# Fitting a minibinder to an arginine-ringed site on an EAL domain

A surface ringed with arginines poses two chemical problems at once. Its flexible, charged rim invites salt bridges, but water competes for every one. Inside the rim, small residues and exposed backbone offer little to grip. A 76-residue helical minibinder faced such a site on an EAL domain-containing protein from a Chloroflexota bacterium.

Target sequence: MDRQGPPQRRFGPAAGDQLLGAVAGRSSFSTSLAAELTEALAGGQLALEFQTERRIAGALGRSGTIRSVEALVRWRHPSRGLVRPADFLPIAEESDLVERIGMWVLGEATARASVWQTSDPSLLGLSLSINMSAAELRRPHLVEHVLALLGEKAMAAESLTVEFQEDAVAADSRTAIDALRALREAQVRTSLDDCIAGPDLEQRLRRLPLDAIKIHPSMVAALGTAPGDASMRAMVVLARGLGLTTVAEGVETREQLARLRSLGCEFAQGYLYGKPLGASGISALLRAERRRRSDKSVTPSPG

Starting binder: DFERLLELYREQFGNEDQEDLEENFEQLLAVYADALEEEDRRRNGRDSEEDERRRERRLDNLTEQEMEDFLRELRR

The two are predicted to dock like this:
């Protein structure tokens, strides 16, 4: 499942589905699986897990405060168990299901984030990140729907971050870019997912309405080599020059975290901080972290 | 609860020596909370606010001695 590889959104595992799609049975199989997914949406078989994003804190310990949680859709399949997006979203994209699943995710994730924020005043600054595909960003009235939902949940717009991949705003995607601009005008934050060093990166970032970039796990995996460290430094310096916050993805080791800290990266997520958790797990984690911070404050003053 | 927590810890973190045991224990409790929620959902068909509060109280009642016993077992 998720512990076998990087975040779900950039999946090469879709290659397995593409191979199956090359066979005549693939077409029949995909239609059947699409019907199962349609029923799953109506029948409560979809669920959310959340992955924490933490501030890269001081030299003591590995964990800073939880800044944000990223909502990740799962399918509780009756016989296959918990199914990851890479294994079902390509099927949804071959039909109109991806937009319907996206709207379900938006509704459920904002409802849960509102509960966390209202249950504890110290969590009013907790942010929620959700992923949007090209289809969702081009949907008519997306921005109006998002703002209406935030109003219904009494959730501040700046608590929501929309994550997207660069291919969602490819050359013929003026509608998607306009939607992202409108979201930012309304104070919803935007983040480019899976950002990787490459030619013309500065120019590409300047064209997008962004508040943040999420640095691809492959750049984090390359830390510890001179080229990898140099590339990461250049990315962080570039992002800072553009006024963008940085989030490193796929952080798995303390050594990676220490290098990211020394290079000035601001936030991190990855299995170093544990795998994605359900809402109950996140609630428990937030409560435990509040107790830990409170205990440090109550521990004898400078004594 | 002890043996169950130890089993979950090994599934979550493996057998590697863990430097941030307090933080790992916090993560373990989070995994355990999800497991309890899944059990309640299976039994009741859904998860209520009362079920959620009950799980929170159960987790809050774990003691420092149970944590110490857990950490001692991991060092073996």
């Amino acid at each position: 499942m998720d512990r076998q590889g990087p975040p779900q959104r950039r999946f090469g595992p879709a290659a397995g589905d593409q191979l199956l799609g090359a066979v005549a049975g693939r077409s029949s199989f995909s239609t059947s699986l699409a019907a199962e997914l349609t029923e799953a949406l109506a029948g409560g078989q979809l669920a959310l897990e959340f992955q924490t994003e933490r501030r890269i804190a001081g030299a003591l310990g590995r964990s800073g405060t939880i800044r944000s949680v990223e909502a990740l859709v799962r399918w509780r399949h009756p016989s296959r168990g918990l199914v990851r997006p890479a294994d079902f979203l390509p099927i949804a994209e071959e039909s109109d299901l991806v937009e319907r699943i996206g709207m379900w995710v938006l509704g459920e994730a904002t409802a849960r984030a509102s509960v966390w924020q209202t249950s504890d005043p110290s969590l009013l600054g907790l942010s929620l990140s959700i992923n949007m595909s090209a289809a969702e960003l081009r949907r008519p009235h997306l921005v109006e729907h998002v703002l209406a939902l935030l109003g219904e949940k009494a959730m501040a717009a700046e608590s929501l971050t929309v994550e997207f991949q660069e291919d969602a705003v490819a050359a013929d995607s003026r509608t998607a870019i306009d939607a992202l601009r409108a979201l930012r005008e309304a104070q919803v934050r935007t983040s480019l997912d899976d950002c990787i060093a490459g030619p013309d990166l500065e120019q590409r970032l300047r064209r997008l309405p962004l508040d943040a970039i999420k640095i691809h796990p492959s750049m984090v995996a390359a830390l510890g080599t001179a080229p990898g460290d140099a590339s990461m430094r250049a990315m962080v310096v570039l992002a800072r020059g553009l006024g963008l916050t940085t989030v490193a993805e796929g952080v798995e080791t303390r050594e990676q975290l220490a290098r990211l800290r020394s290079l000035g990266c601001e936030f991190a997520q990855g299995y170093l901080y544990g795998k994605p958790l359900g809402a109950s797990g996140i609630s428990a984690l937030l409560r435990a972290e509040r107790r830990r911070r409170s205990d440090k404050s109550v521990t004898p003053s400078p004594g | 609860d002890f043996e169950r927590l130890l089993e979950l810890y090994r599934e979550q973190f493996g057998n590697e020596d863990q430097e941030d045991l307090e933080e790992n224990f916090e993560q373990l409790l989070a995994v355990y909370a999800d497991a309890l929620e899944e059990e309640d959902r299976r039994r009741n068909g859904r998860d209520s606010e009362e079920d959620e509060r009950r799980r929170e109280r159960r987790l809050d009642n774990l003691t420092e001695q149970e944590m110490e016993d857990f950490l001692r077992e991991l060092r073996r």

At the start, the binder's second and third helices lay against the target, reaching its L277–G278 loop, the following helix and the surrounding arginines. All structures and binding changes here are computed predictions, not observations. Each variant added binder mutations to the parent, the best design so far, and was compared with it.

## 1. D34N and E56L

Binder D34, in helix 2, hydrogen-bonded to the backbone of target G278 and G281, while E56, in helix 3, rested against target R287. The pair was computed to be about neutral and was not kept.

N34 held the bond to target G278 and touched L277, but lost the G281 bond. L56 reached target S283 as well as R287. Gains and losses may have cancelled.

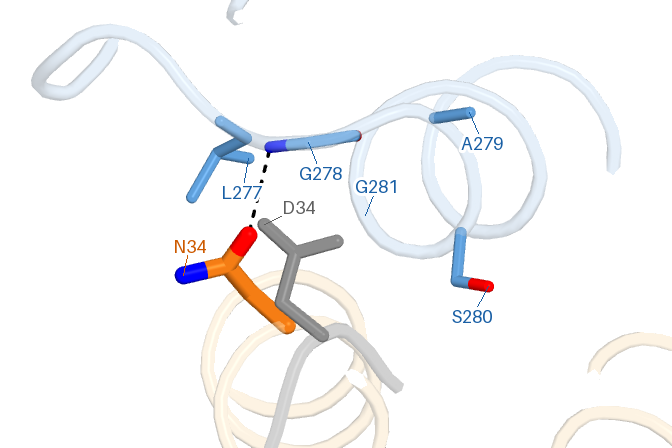
D34N beside target L277–G281, with the old side chain gray, the new one orange and target residues blue. Throughout, dashed lines are the polar contacts of just the one model drawn; the discussion ignores those that don't recur across predictions.

## 2. E26G, Q27N, A33L and D34L

Along helix 2, E26 formed a salt bridge with target R292, Q27 grazed the region around target Y273, A33 met target S280, and D34 bonded to target backbone. These mutations were computed to be unfavorable, and the parent stayed.

No reliable binding pose emerged. Lost polar contacts, crowding by leucine and a helix loosened by glycine were all plausible causes.

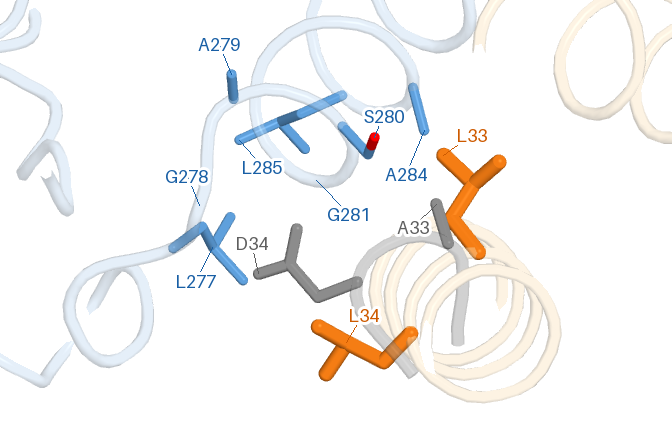
D34L and A33L, overlaid on the parent's pose, with target L277–G281, A284 and L285.

## 3. E26F and D60P

Binder E26 paired with target R292, and D60, in helix 3, with target R287 and R291. Replacing both was computed to be strongly unfavorable.

The discarded variant could not be placed confidently on the target. Removing the partners of these arginines probably hurt, and proline may also have disrupted helix 3.

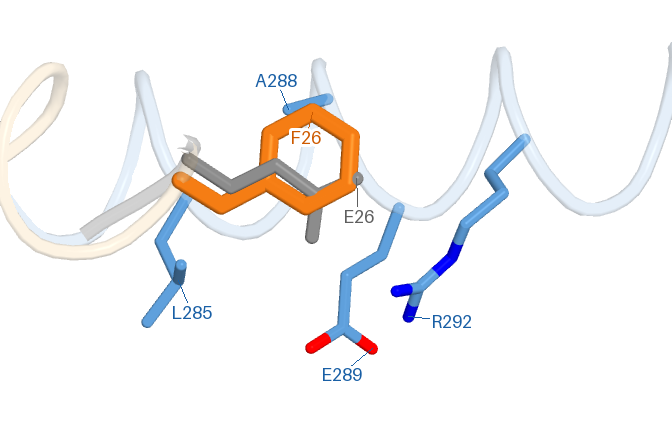
E26F with target L285, A288, E289 and R292.

## 4. E38P and R55Y

E38, in helix 2, made a salt bridge to target R76, and R55, in helix 3, hydrogen-bonded to target S280. The computed effect was strongly unfavorable, so neither mutation was kept.

Again the pose was uncertain. Proline lacks the backbone NH that a helix needs, making it a natural suspect, though the bulky tyrosine could have contributed.

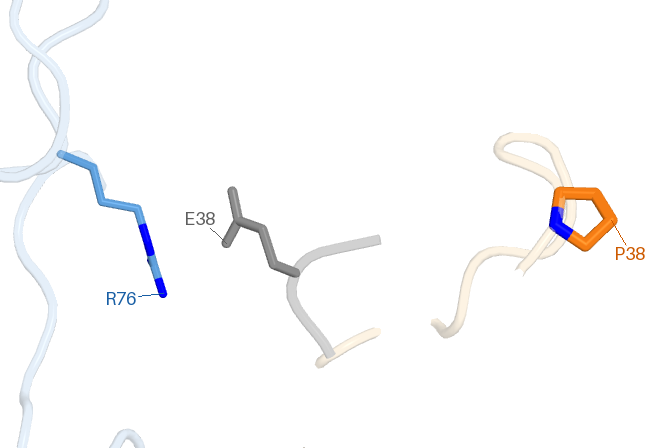
E38P, overlaid on the parent's pose, with target R76.

## 5. N24R

Binder N24 sat in helix 2 without a lasting target contact. Arginine there was computed to be favorable, and this variant became the parent.

R24 found no steady partner either, but the pose shifted and binder E37 gained a hydrogen bond to the backbone of target S280. The benefit appeared to be indirect.

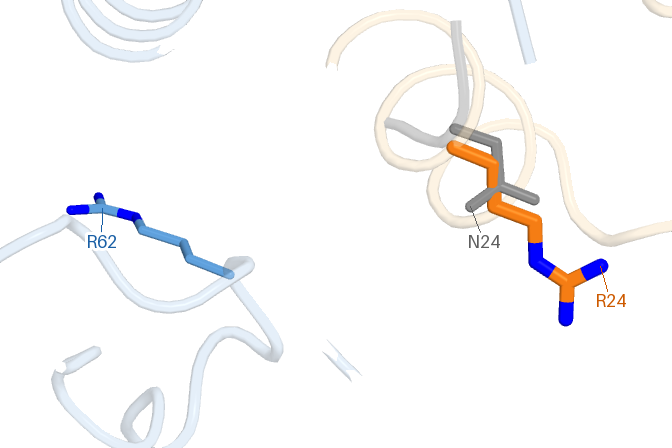
N24R with target R62.

## 6. E23Q and E26K

In the new parent, E23 of helix 2 hydrogen-bonded to target S63 and paired with target R254, while E26 still engaged target R292. This variant was computed to be strongly unfavorable and was dropped.

It had no dependable pose. Glutamine removed one negative charge and lysine reversed another, which probably cost salt bridges and introduced repulsion.

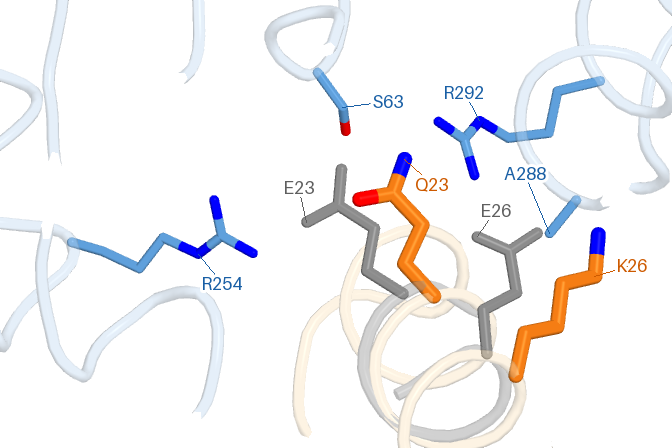
E23Q and E26K, overlaid on the parent's pose, with target S63, R254, A288 and R292.

## 7. F2W and E37Q

F2, in helix 1, had no regular partner on the target. E37, in helix 2, bonded to both the backbone and side chain of target S280. Little change was computed, and the parent stood.

W2 leaned on target R291, while binder Q27 lost a bond to the backbone of target Y273. Q37 preserved the bonds to target S280, suggesting that they needed no charge.

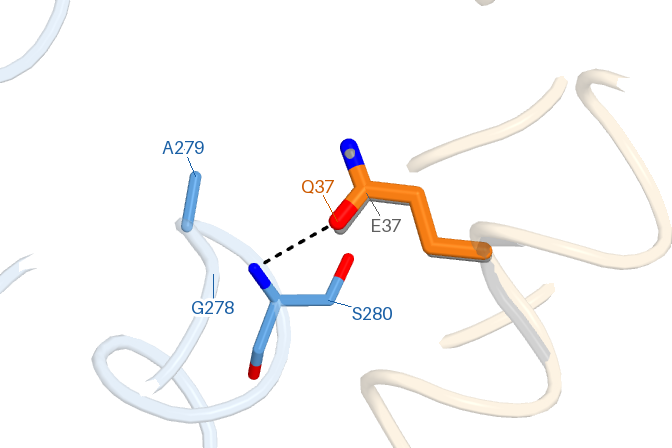
E37Q with target G278, A279 and S280.

## 8. R55H

Binder R55 hydrogen-bonded to target S280. Swapping it for histidine was computed to be unfavorable, leaving the parent in place.

H55 only brushed the serine. In this setting, the shorter side chain apparently could not reach far enough to keep the bond.

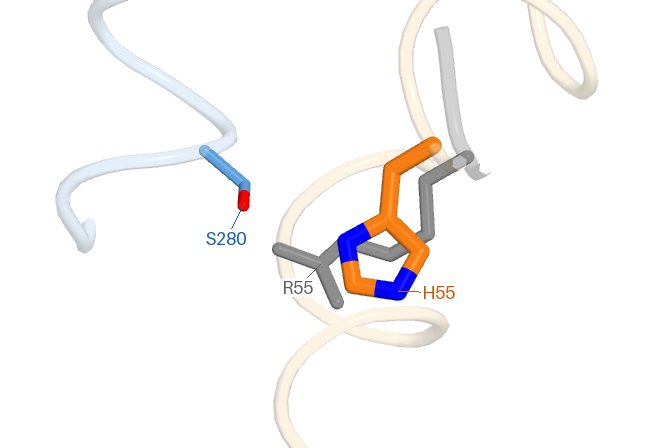
R55H with target S280.

## 9. D34N, E37Q, R41Y and R55H

Binder D34 bonded to the backbone of target G278 and G281, and binder E37 and R55 to target S280. R41, in helix 2, had started near target R76 but now made no steady contact. Together, the mutations were computed to be favorable, and all were carried forward.

N34 kept the bond to target G278, and Q37 bonded to the backbone of target A279 and S280. Y41 lay against target R76, which also gained a salt bridge from binder D47. H55, unfavorable alone, now hydrogen-bonded to target S280.

Removing a positive charge near target R76 may have let this region settle, bringing histidine within reach. No variant isolated R41Y, however, so the credit belonged to the combination.

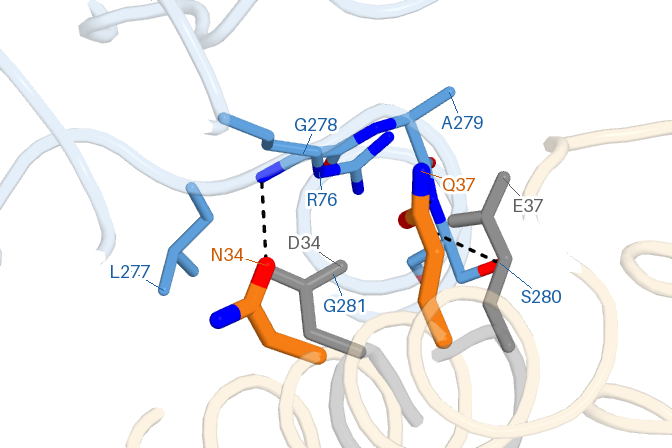
D34N and E37Q with target R76 and L277–G281.

## 10. D20E and E56L

D20, early in helix 2, formed a salt bridge with target R254, and E56 touched target R287. A favorable computed result made this pair part of the parent.

The longer E20 kept the bridge and added packing against the arginine. L56 covered target S283, A284 and R287, and its backbone hydrogen-bonded to that arginine. Binder E52 also gained contacts with target S280 and S283. Closer packing probably helped, but E56L had been part of a neutral pair in variant 1, so its own share was unclear.

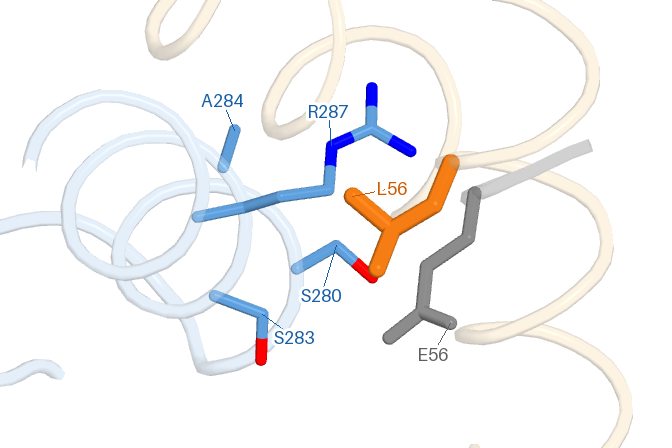
E56L with target S280, S283, A284 and R287.

## 11. F2W and N15I

Neither binder F2 nor the loop residue N15 consistently touched the target. The mutations were computed to be favorable, and both were retained.

W2 and I15 made no persistent target contacts either, so the interface did not explain the gain. An effect on the binder's own fold was one possibility.

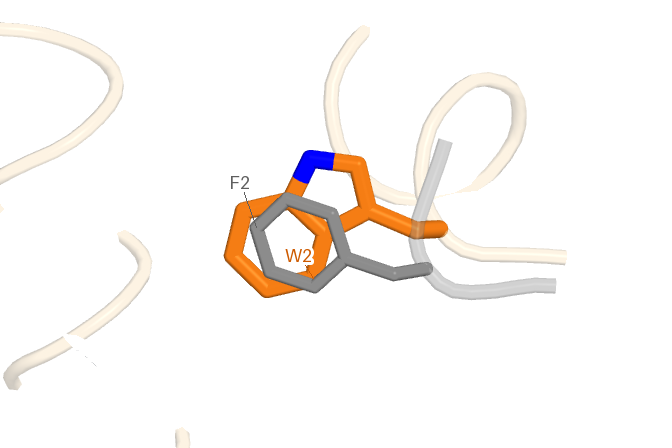
F2W, with no target residue near enough to draw.

## 12. D1N and L59V

D1, at the binder's tip, had no stable target contact, while L59, in helix 3, skimmed target A284 and R287. The outcome was computed to be roughly neutral, and the parent remained.

Neither new residue engaged the target. A few contacts elsewhere disappeared, including binder L56's hydrogen bond to target R287, apparently at little cost.

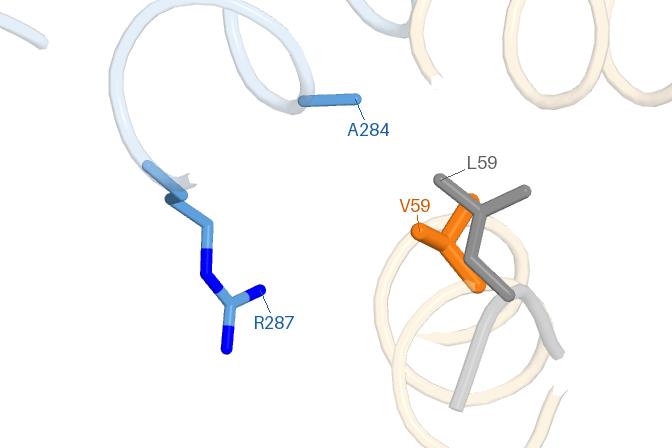
L59V with target A284 and R287.

## 13. E26L, N34D, Q37D and E52D

Binder E26 paired with target R292, and N34 and Q37 bonded to the target backbone across G278–S280. E52, in helix 3, engaged target R112, S280 and S283. This set was computed to be strongly unfavorable and was discarded.

No trustworthy pose was found. Leucine could not form a salt bridge, and the aspartates at 37 and 52 may have been too short. Every variant that replaced E26 fared worse, although none changed it alone.

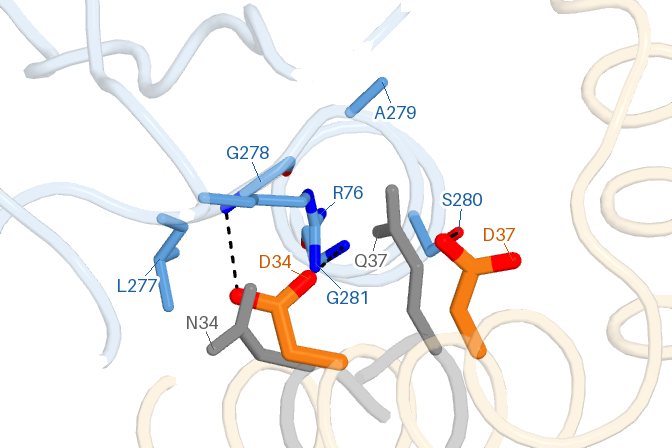
N34D and Q37D with target R76 and L277–G281.

## 14. E19D and Q65E

Binder E19, in helix 2, and Q65, in helix 4, both lacked steady target contacts. Computation showed essentially no difference, so the parent was kept.

D19 just grazed target R62, and E65 remained unengaged. Both were probably too peripheral for such mild changes to matter.

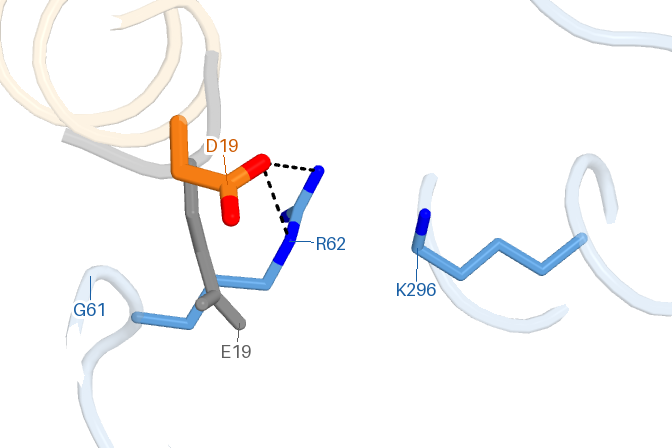
E19D with target G61, R62 and K296.

## What the target wants

The best design was variant 11, carrying F2W, N15I, D20E, N24R, D34N, E37Q, R41Y, R55H and E56L. It was computed to be far more favorable than the start, with a confidently predicted interface.

Final binder: DWERLLELYREQFGIEDQEELEERFEQLLAVYANALQEEDYRRNGRDSEEDERRHLRRLDNLTEQEMEDFLRELRR

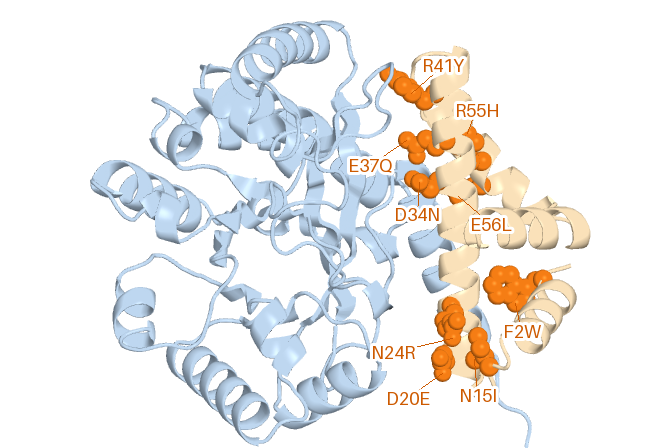
The final complex, with the target pale blue, the binder pale orange and side chains that differ from the start as orange spheres.

At the rim, the predictions favor acidic side chains facing the arginines. Binder E20 and E23 met target R254, E26 met target R292, E38 and D47 met target R76, E52 met target R112, and D60 met target R287 and R291.

In the center, they favor a close, mostly uncharged fit. The best design had small alanines at binder positions 30 and 33, and amides at 34 and 37 to bond with target backbone. Tyrosine at 41 and leucine at 56 supplied packing, while position 55 offered a hydrogen bond to target S280. Several of these residues arrived together and are best treated as combinations.

The predictions argue against removing or reversing the rim's negative charges, especially at binder E26. They also caution against prolines in the contacting helices, bulky residues at 33 and 34, and shortening a polar side chain until it cannot reach its partner.